Target, a cyanobacterial acyl carrier protein: MNTFESIQNTIYDVILMVIPYIEPEELQEDTDIFSLGLDSVNAMRLILHLQTEFGIGFGTADINFENFKTIANIARTVEQKVMLEMVSV

Starting minibinder, 93 residues: SEEEEEEEAVEDFKKKLKELKDEFKKNGDSDEFNNSVLEAVVDFFEKHPGASFDVKMRVLRLALKIFEETGNKEFADVLERLINFFAEIDRRR

Predicted starting complex, target first:
Amino acid sequence: MNTFESIQNTIYDVILMVIPYIEPEELQEDTDIFSLGLDSVNAMRLILHLQTEFGIGFGTADINFENFKTIANIARTVEQKVMLEMVSV
Amino acid sequence: SEEEEEEEAVEDFKKKLKELKDEFKKNGDSDEFNNSVLEAVVDFFEKHPGASFDVKMRVLRLALKIFEETGNKEFADVLERLINFFAEIDRRR
């Protein structure tokens, strides 16, 4: 089930997995994850995990710092892509 | 050695891509091909978490090349965008 809240919870868990030294209390829906030390390798893992977890493909217009800056922004992008995959089949 | 293991892992990844390319030529299913290539990349990264940034980028560029060779331009464009985005993350840190 891909509610907006469930999407956010999944993203939260993935971020804690890819940046394991973050204190969970520091990570909120509007926290800038690049400021928490997300590097290219872990951003790779984040993006690839999200694509496989939700069965989506990010397009070139989706891939920018603003869209991946926060859990809320990522979740909005994921939600939009999930809705598109459901309609386009 | 670690270098030999990394090179063997990259060669195995190349063989996997060749298998996926051959399957795509048989069925023409671009979405299945795209998903399978990306799954192979994820699998490589999970099996080799200690692989250097350069090795990981080589893997992504091999995937980019296979999308280009098969005429999957949209997927190639996305992967090229991802490669540039990952490099920019490190440049800004």

The site combines greasy target residues, including Phe34, Met44, Ile47, Leu48, Ile63 and Phe65, with polar Asp39 and Ser40. The binder meets it mainly through helix 4, with further contacts from helices 2 and 3. Every structure here, and every gain, loss or tie, is a computational estimate rather than a measurement. Each candidate is built on, and compared with, the best design so far.

## Candidate 1

Is the R81K/I89L variant predicted to bind the target more strongly?

Prediction: No, it appears to bind more weakly, and is dropped. In helix 4, Arg81 had hydrogen-bonded to the target's Ile63 backbone, while Ile89 lay against target Phe34, Asp39, Ser40 and Phe65. The variant has no reliable pose. Even these conservative swaps alter reach and shape, and either could be responsible.

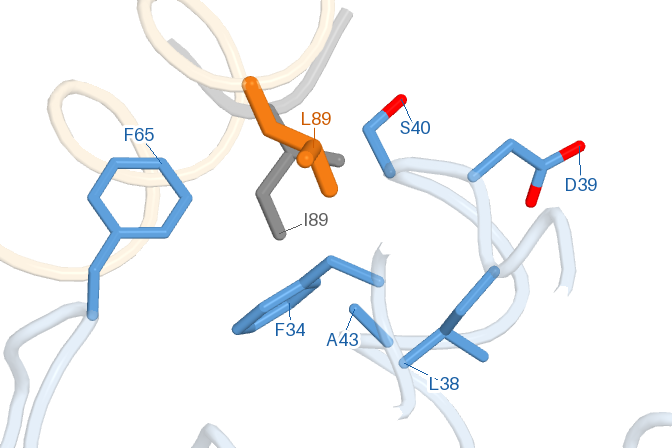
I89L near target Phe34, Asp39, Ser40 and Phe65, with the old side chain gray, the new one orange and target residues blue. Dashes in these pictures mark polar contacts in a single prediction; a bond that most other predictions lack is treated as absent in the text.

## Candidate 2

Does E46D/E88V weaken or strengthen binding?

Prediction: It weakens it greatly, and is dropped. Glu46 in helix 2 had no lasting contact, but Glu88 in helix 4 rested on the target's Phe65. Short, branched valine may cover that ring poorly, though no dependable pose emerges to check.

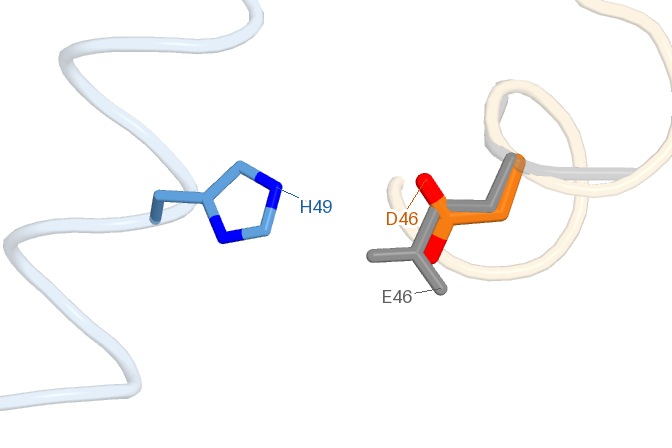
E46D near target His49, with the variant laid onto the earlier pose.

## Candidate 3

Does the D31R variant bind less well than the best design so far?

Prediction: No, it binds better, and D31R is kept. Asp31 in helix 2 made no stable contact. Arginine, longer and positive, forms a salt bridge with target Glu85 and a hydrogen bond to the target's Gly55 backbone. These apparently outweigh the lost contact between binder Lys56 and target Val41.

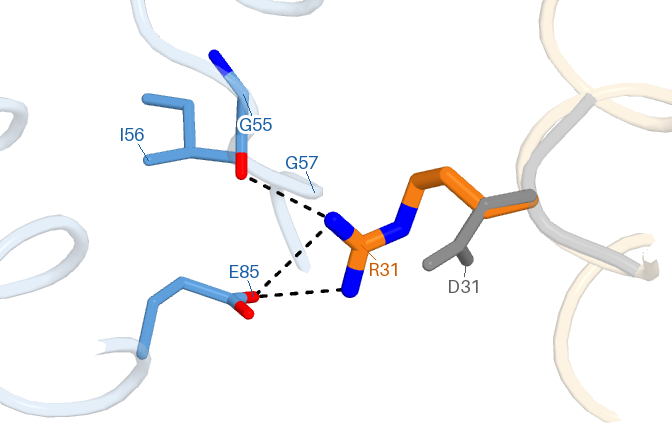
D31R with target Gly55, Ile56, Gly57 and Glu85, the old binder laid onto the new pose.

## Candidate 4

Is N35L/E80Q harmful or helpful?

Prediction: Very harmful, apparently, so it is dropped. Asn35 in helix 2 had hydrogen-bonded to target Gln51 and touched Thr52; leucine keeps neither contact. The binder's Arg31 also loses its salt bridge. Position 80 in helix 4 holds no contact before or after.

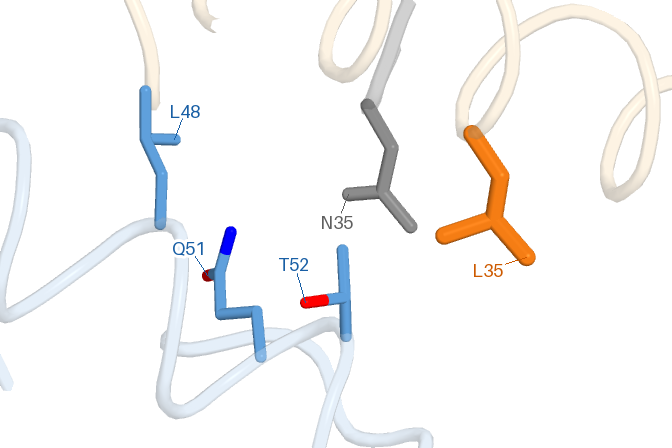
N35L near target Leu48, Gln51 and Thr52.

## Candidate 5

What does N35L alone do to binding?

Prediction: It weakens binding, and is dropped. Leucine lacks the amide that bonded to target Gln51, and new contacts from binder Lys56 and Leu60 seem not to compensate. The milder loss suggests that E80Q added harm in the previous candidate.

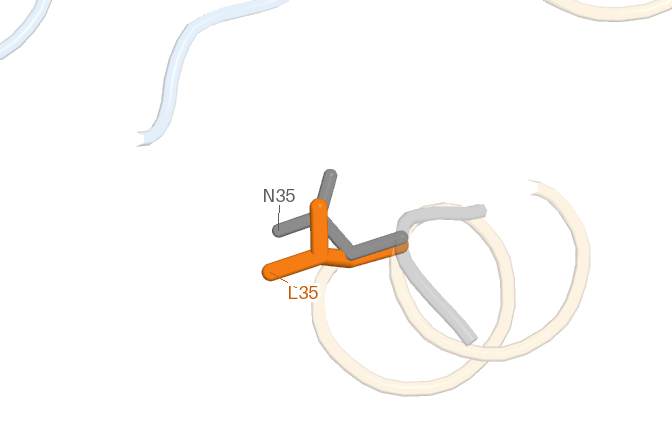
N35L, with the old binder laid onto the new pose and no target residue close enough to draw.

## Candidate 6

If F45L/D77A went into the binder, would the complex be more or less stable?

Prediction: Less stable, so the pair is dropped. Phe45 in helix 2 touched target Val41 and Met44, whereas the smaller leucine reaches only Met44. Position 77 in helix 4 grazes target Thr60 either way, and binder Asp90 loses its bond to the target's Ser40 backbone. Neither mutation can be singled out.

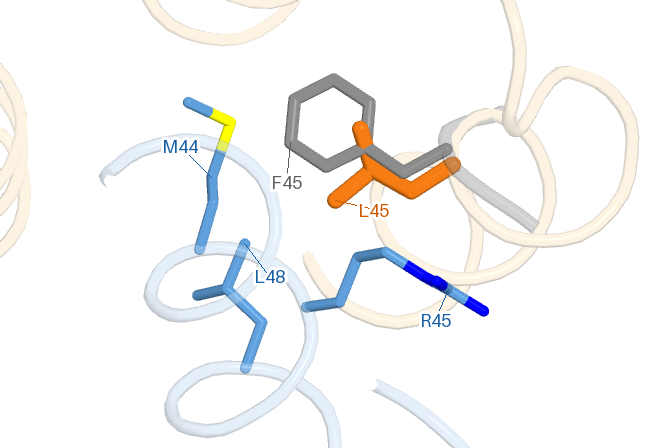
F45L near target Met44, Arg45 and Leu48, with the old binder laid onto the new pose.

## Candidate 7

Is the F85Q/I89V/D90Y variant predicted to bind more strongly?

Prediction: No, far more weakly, and it is dropped. In helix 4, Phe85 had covered target Phe34, Ile63, Asn64 and Phe65, with Ile89 alongside and Asp90 hydrogen-bonded to target Ser40. No trustworthy pose remains. A polar glutamine, a smaller valine and a bulky tyrosine could each upset this fit.

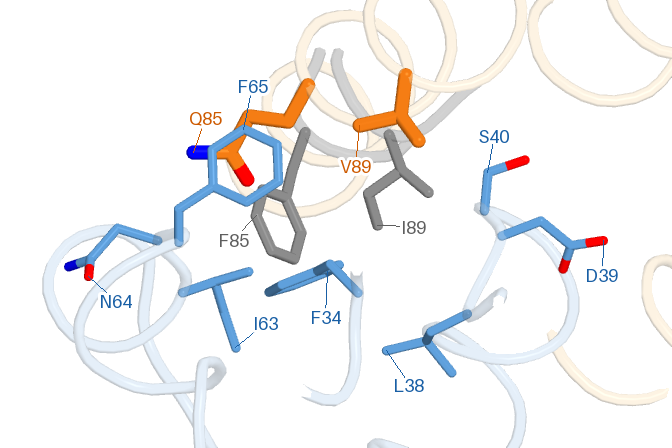
F85Q/I89V near target Phe34, Asp39, Ser40, Ile63, Asn64 and Phe65.

## Candidate 8

Does N35L/D90H weaken or strengthen binding?

Prediction: It weakens it sharply, and is dropped. Leu35 again forfeits the bond to target Gln51. His90 bonds to target Ser40 but misses the backbone bond that aspartate made, and binder Arg31 lets go of target Gly55. Since N35L alone costs less, histidine probably adds to the damage.

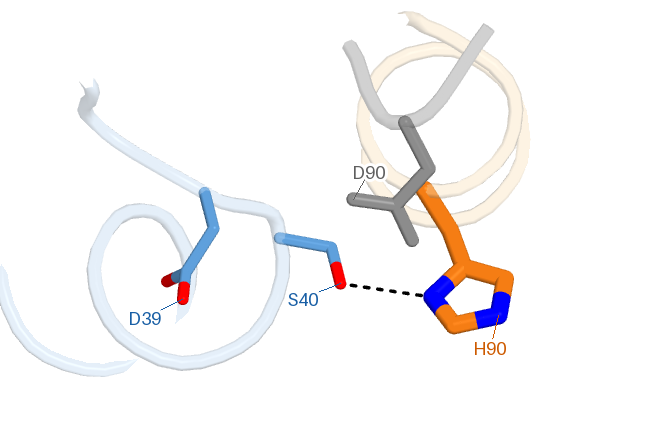
D90H beside target Asp39 and Ser40.

## Candidate 9

Does the N35L/R93Q variant bind less well than the best design so far?

Prediction: Yes, less well, and it is dropped. At the binder's tail, glutamine touches target Asp39 as arginine did. Leu35 loses its target contacts, and Arg31 both polar links. The outcome resembles N35L alone, so it says little against R93Q.

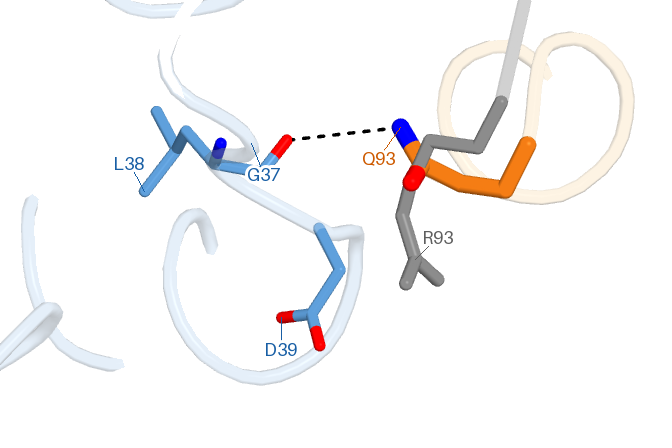
R93Q beside target Gly37, Leu38 and Asp39.

## Candidate 10

Is D77I/E88K harmful or helpful?

Prediction: Very harmful, apparently, so it is dropped. In helix 4, Asp77 only brushed target Thr60, while Glu88 lay against target Phe65. Both negative charges go and a positive one arrives, leaving no credible pose. Position 88 is suspect again, but has not been changed alone.

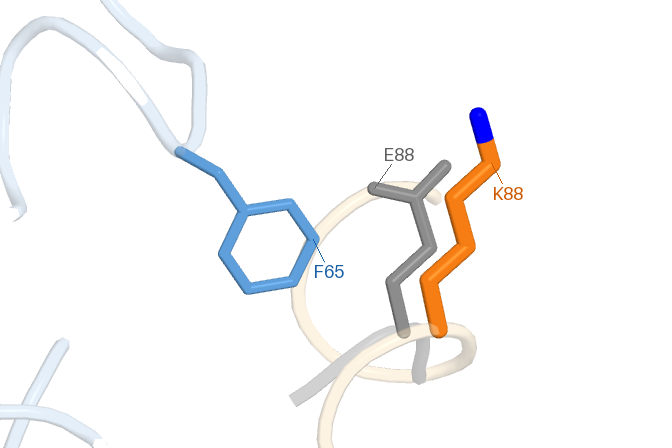
E88K beside target Phe65.

## Candidate 11

What does F85L/R93S do to binding?

Prediction: It weakens binding greatly, and is dropped. The binder's Phe85 had nestled among target Phe34, Ile63, Asn64 and Phe65, and Arg93 touched target Asp39. The pose becomes uncertain. Leucine is greasy but may lack the breadth of the ring, although the shortened side chain at 93 could contribute.

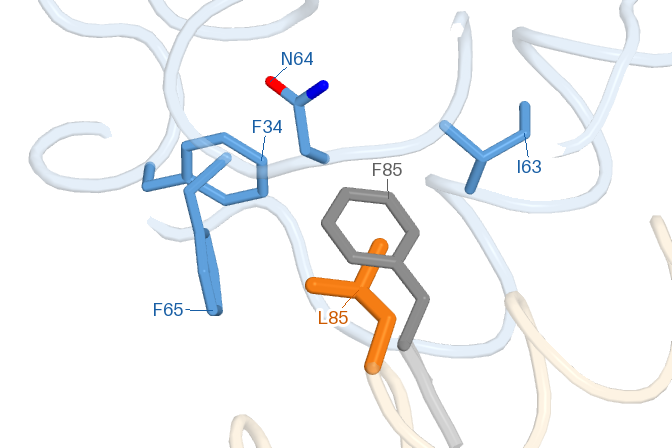
F85L among target Phe34, Ile63, Asn64 and Phe65.

## Candidate 12

With L38M/L82A in the binder, would the complex be more or less stable?

Prediction: Less stable, so the pair is dropped. Position 38 in helix 2 only skims target Leu48 with either side chain. Leu82 in helix 4 pressed on target Ile63, which alanine scarcely reaches, plausibly leaving a gap. Binder Arg31 also loses both polar links.

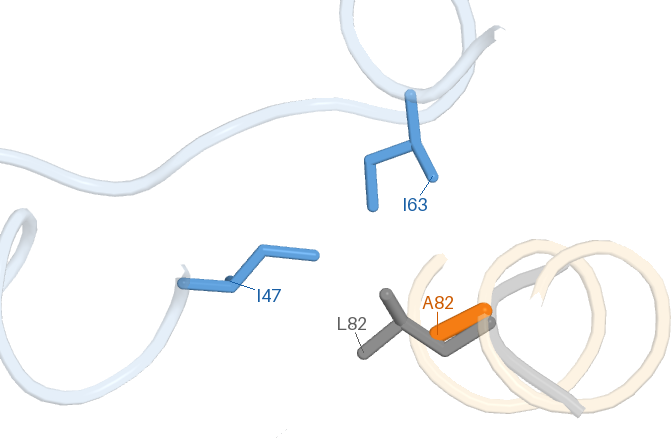
L82A near target Ile47 and Ile63.

## Candidate 13

Is the F85L/F86L/I89T variant predicted to bind more strongly?

Prediction: No, far more weakly, and it is dropped. Binder Phe85 and Ile89 had shared target Phe34 and Phe65, while Phe86 covered target Ser40, Ala43 and Met44. Shrinking all three and adding a hydroxyl likely strips too much hydrophobic surface from helix 4; no convincing pose is found.

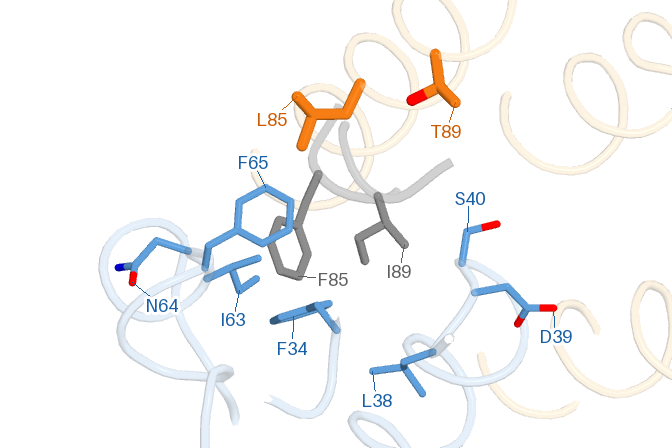
F85L/I89T near target Phe34, Ser40, Ile63 and Phe65, with the variant laid onto the earlier pose.

## Candidate 14

Does R81M/F85Y/R92M weaken or strengthen binding?

Prediction: It weakens it severely, and is dropped. Methionine cannot make Arg81's hydrogen bond to the target's Ile63 backbone, and tyrosine brings a hydroxyl into Phe85's greasy surroundings. Arg92, also in helix 4, had leaned on target Phe65. With no reliable pose, these remain possible causes only.

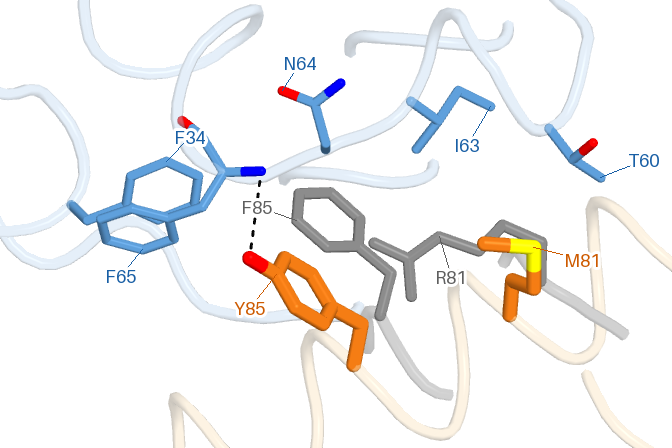
F85Y/R81M near target Phe34, Thr60, Ile63, Asn64 and Phe65.

## Candidate 15

Does the F45L/F67L/R93Q variant bind less well than the best design so far?

Prediction: No, it binds better, and all three mutations are kept. Leu45 retains target Val41 but leaves Met44, Gln93 trades target Asp39 for glancing contacts nearby, and position 67 in helix 3 stays off the interface. Binder Leu38 now settles on target Leu48, and binder Glu46 on target Val41, perhaps reflecting better seating of helix 2. F45L and R93Q both appeared in losing candidates, so context seems to matter.

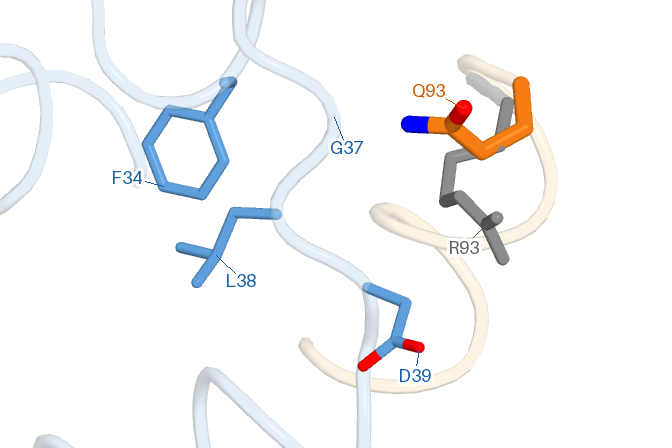
R93Q near target Phe34, Gly37, Leu38 and Asp39.

## Candidate 16

Is F13L/N34S harmful or helpful?

Prediction: Helpful, apparently, and both are kept. Neither position 13 in helix 1 nor 34 in helix 2 holds a target contact, before or after. Binder Leu60 gains target Met44 and Leu82 gains target Ile47, while binder Glu46 leaves target Val41. Any benefit is presumably indirect, through how the helices sit.

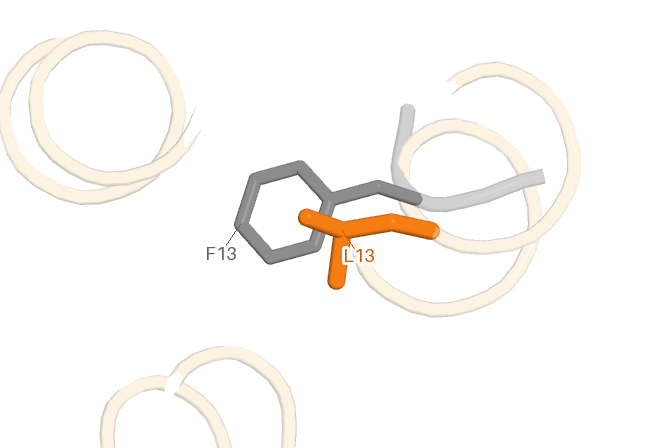
F13L, with no target residue close enough to draw.

## Candidate 17

What does K14E/V41A do to binding?

Prediction: It strengthens binding, and both are kept. Binder positions 14 in helix 1 and 41 in helix 2 have no lasting target contact in either form. Binder Asp43 loses a salt bridge to target Arg45, and Asp90 a hydrogen bond to target Ser40, so the contacts do not explain the gain.

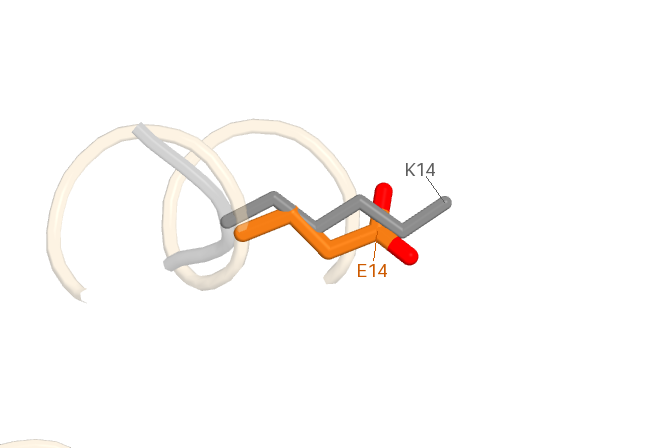
K14E, with no target residue close enough to draw.

## What this target wants

Candidate 17 is the best overall, carrying F13L/K14E/D31R/N34S/V41A/F45L/F67L/R93Q. It is predicted to bind far better than the start, with a confidently modelled interface.

Final design: SEEEEEEEAVEDLEKKLKELKDEFKKNGDSREFSNSVLEAAVDFLEKHPGASFDVKMRVLRLALKILEETGNKEFADVLERLINFFAEIDRRQ

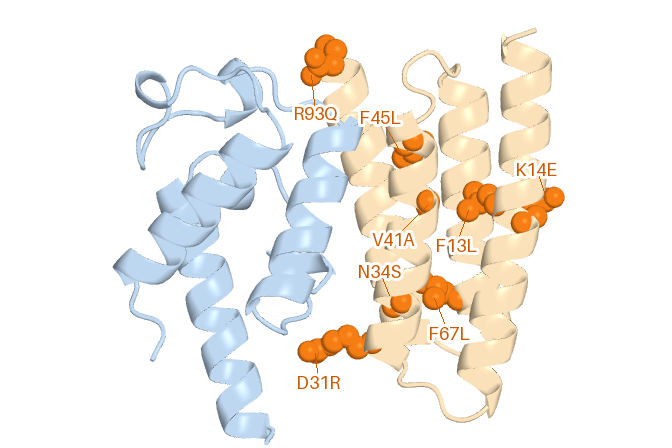
The final complex, with the target pale blue, the binder pale orange and side chains that differ from the start as orange spheres.

The predictions favor large hydrophobic side chains on binder helix 4: Leu82, Phe85, Phe86 and Ile89 together cover target Phe34, Met44, Ile47, Ile63 and Phe65. Around them, Arg81 bonds to the target's Ile63 backbone, while Glu88 and Arg92 flank target Phe65.

On helix 2, they favor a long positive side chain at 31, reaching target Gly55 and Glu85, and a hydrogen-bonding amide at 35 for target Gln51. These two positions have the clearest evidence, since each was changed alone. In the final model, acidic Glu39 and Glu46 also pair with target Arg45, while binder Leu38, Val42, Leu45 and Leu60 add greasy contacts.

The predictions argue against leucine at binder position 35 and against shrinking the hydrophobic residues of helix 4 or making them polar. Every candidate altering 81, 85, 88 or 89 lost a dependable pose, though always with several mutations at once. Gains came with that face left intact, some through positions that hold no contact with the target.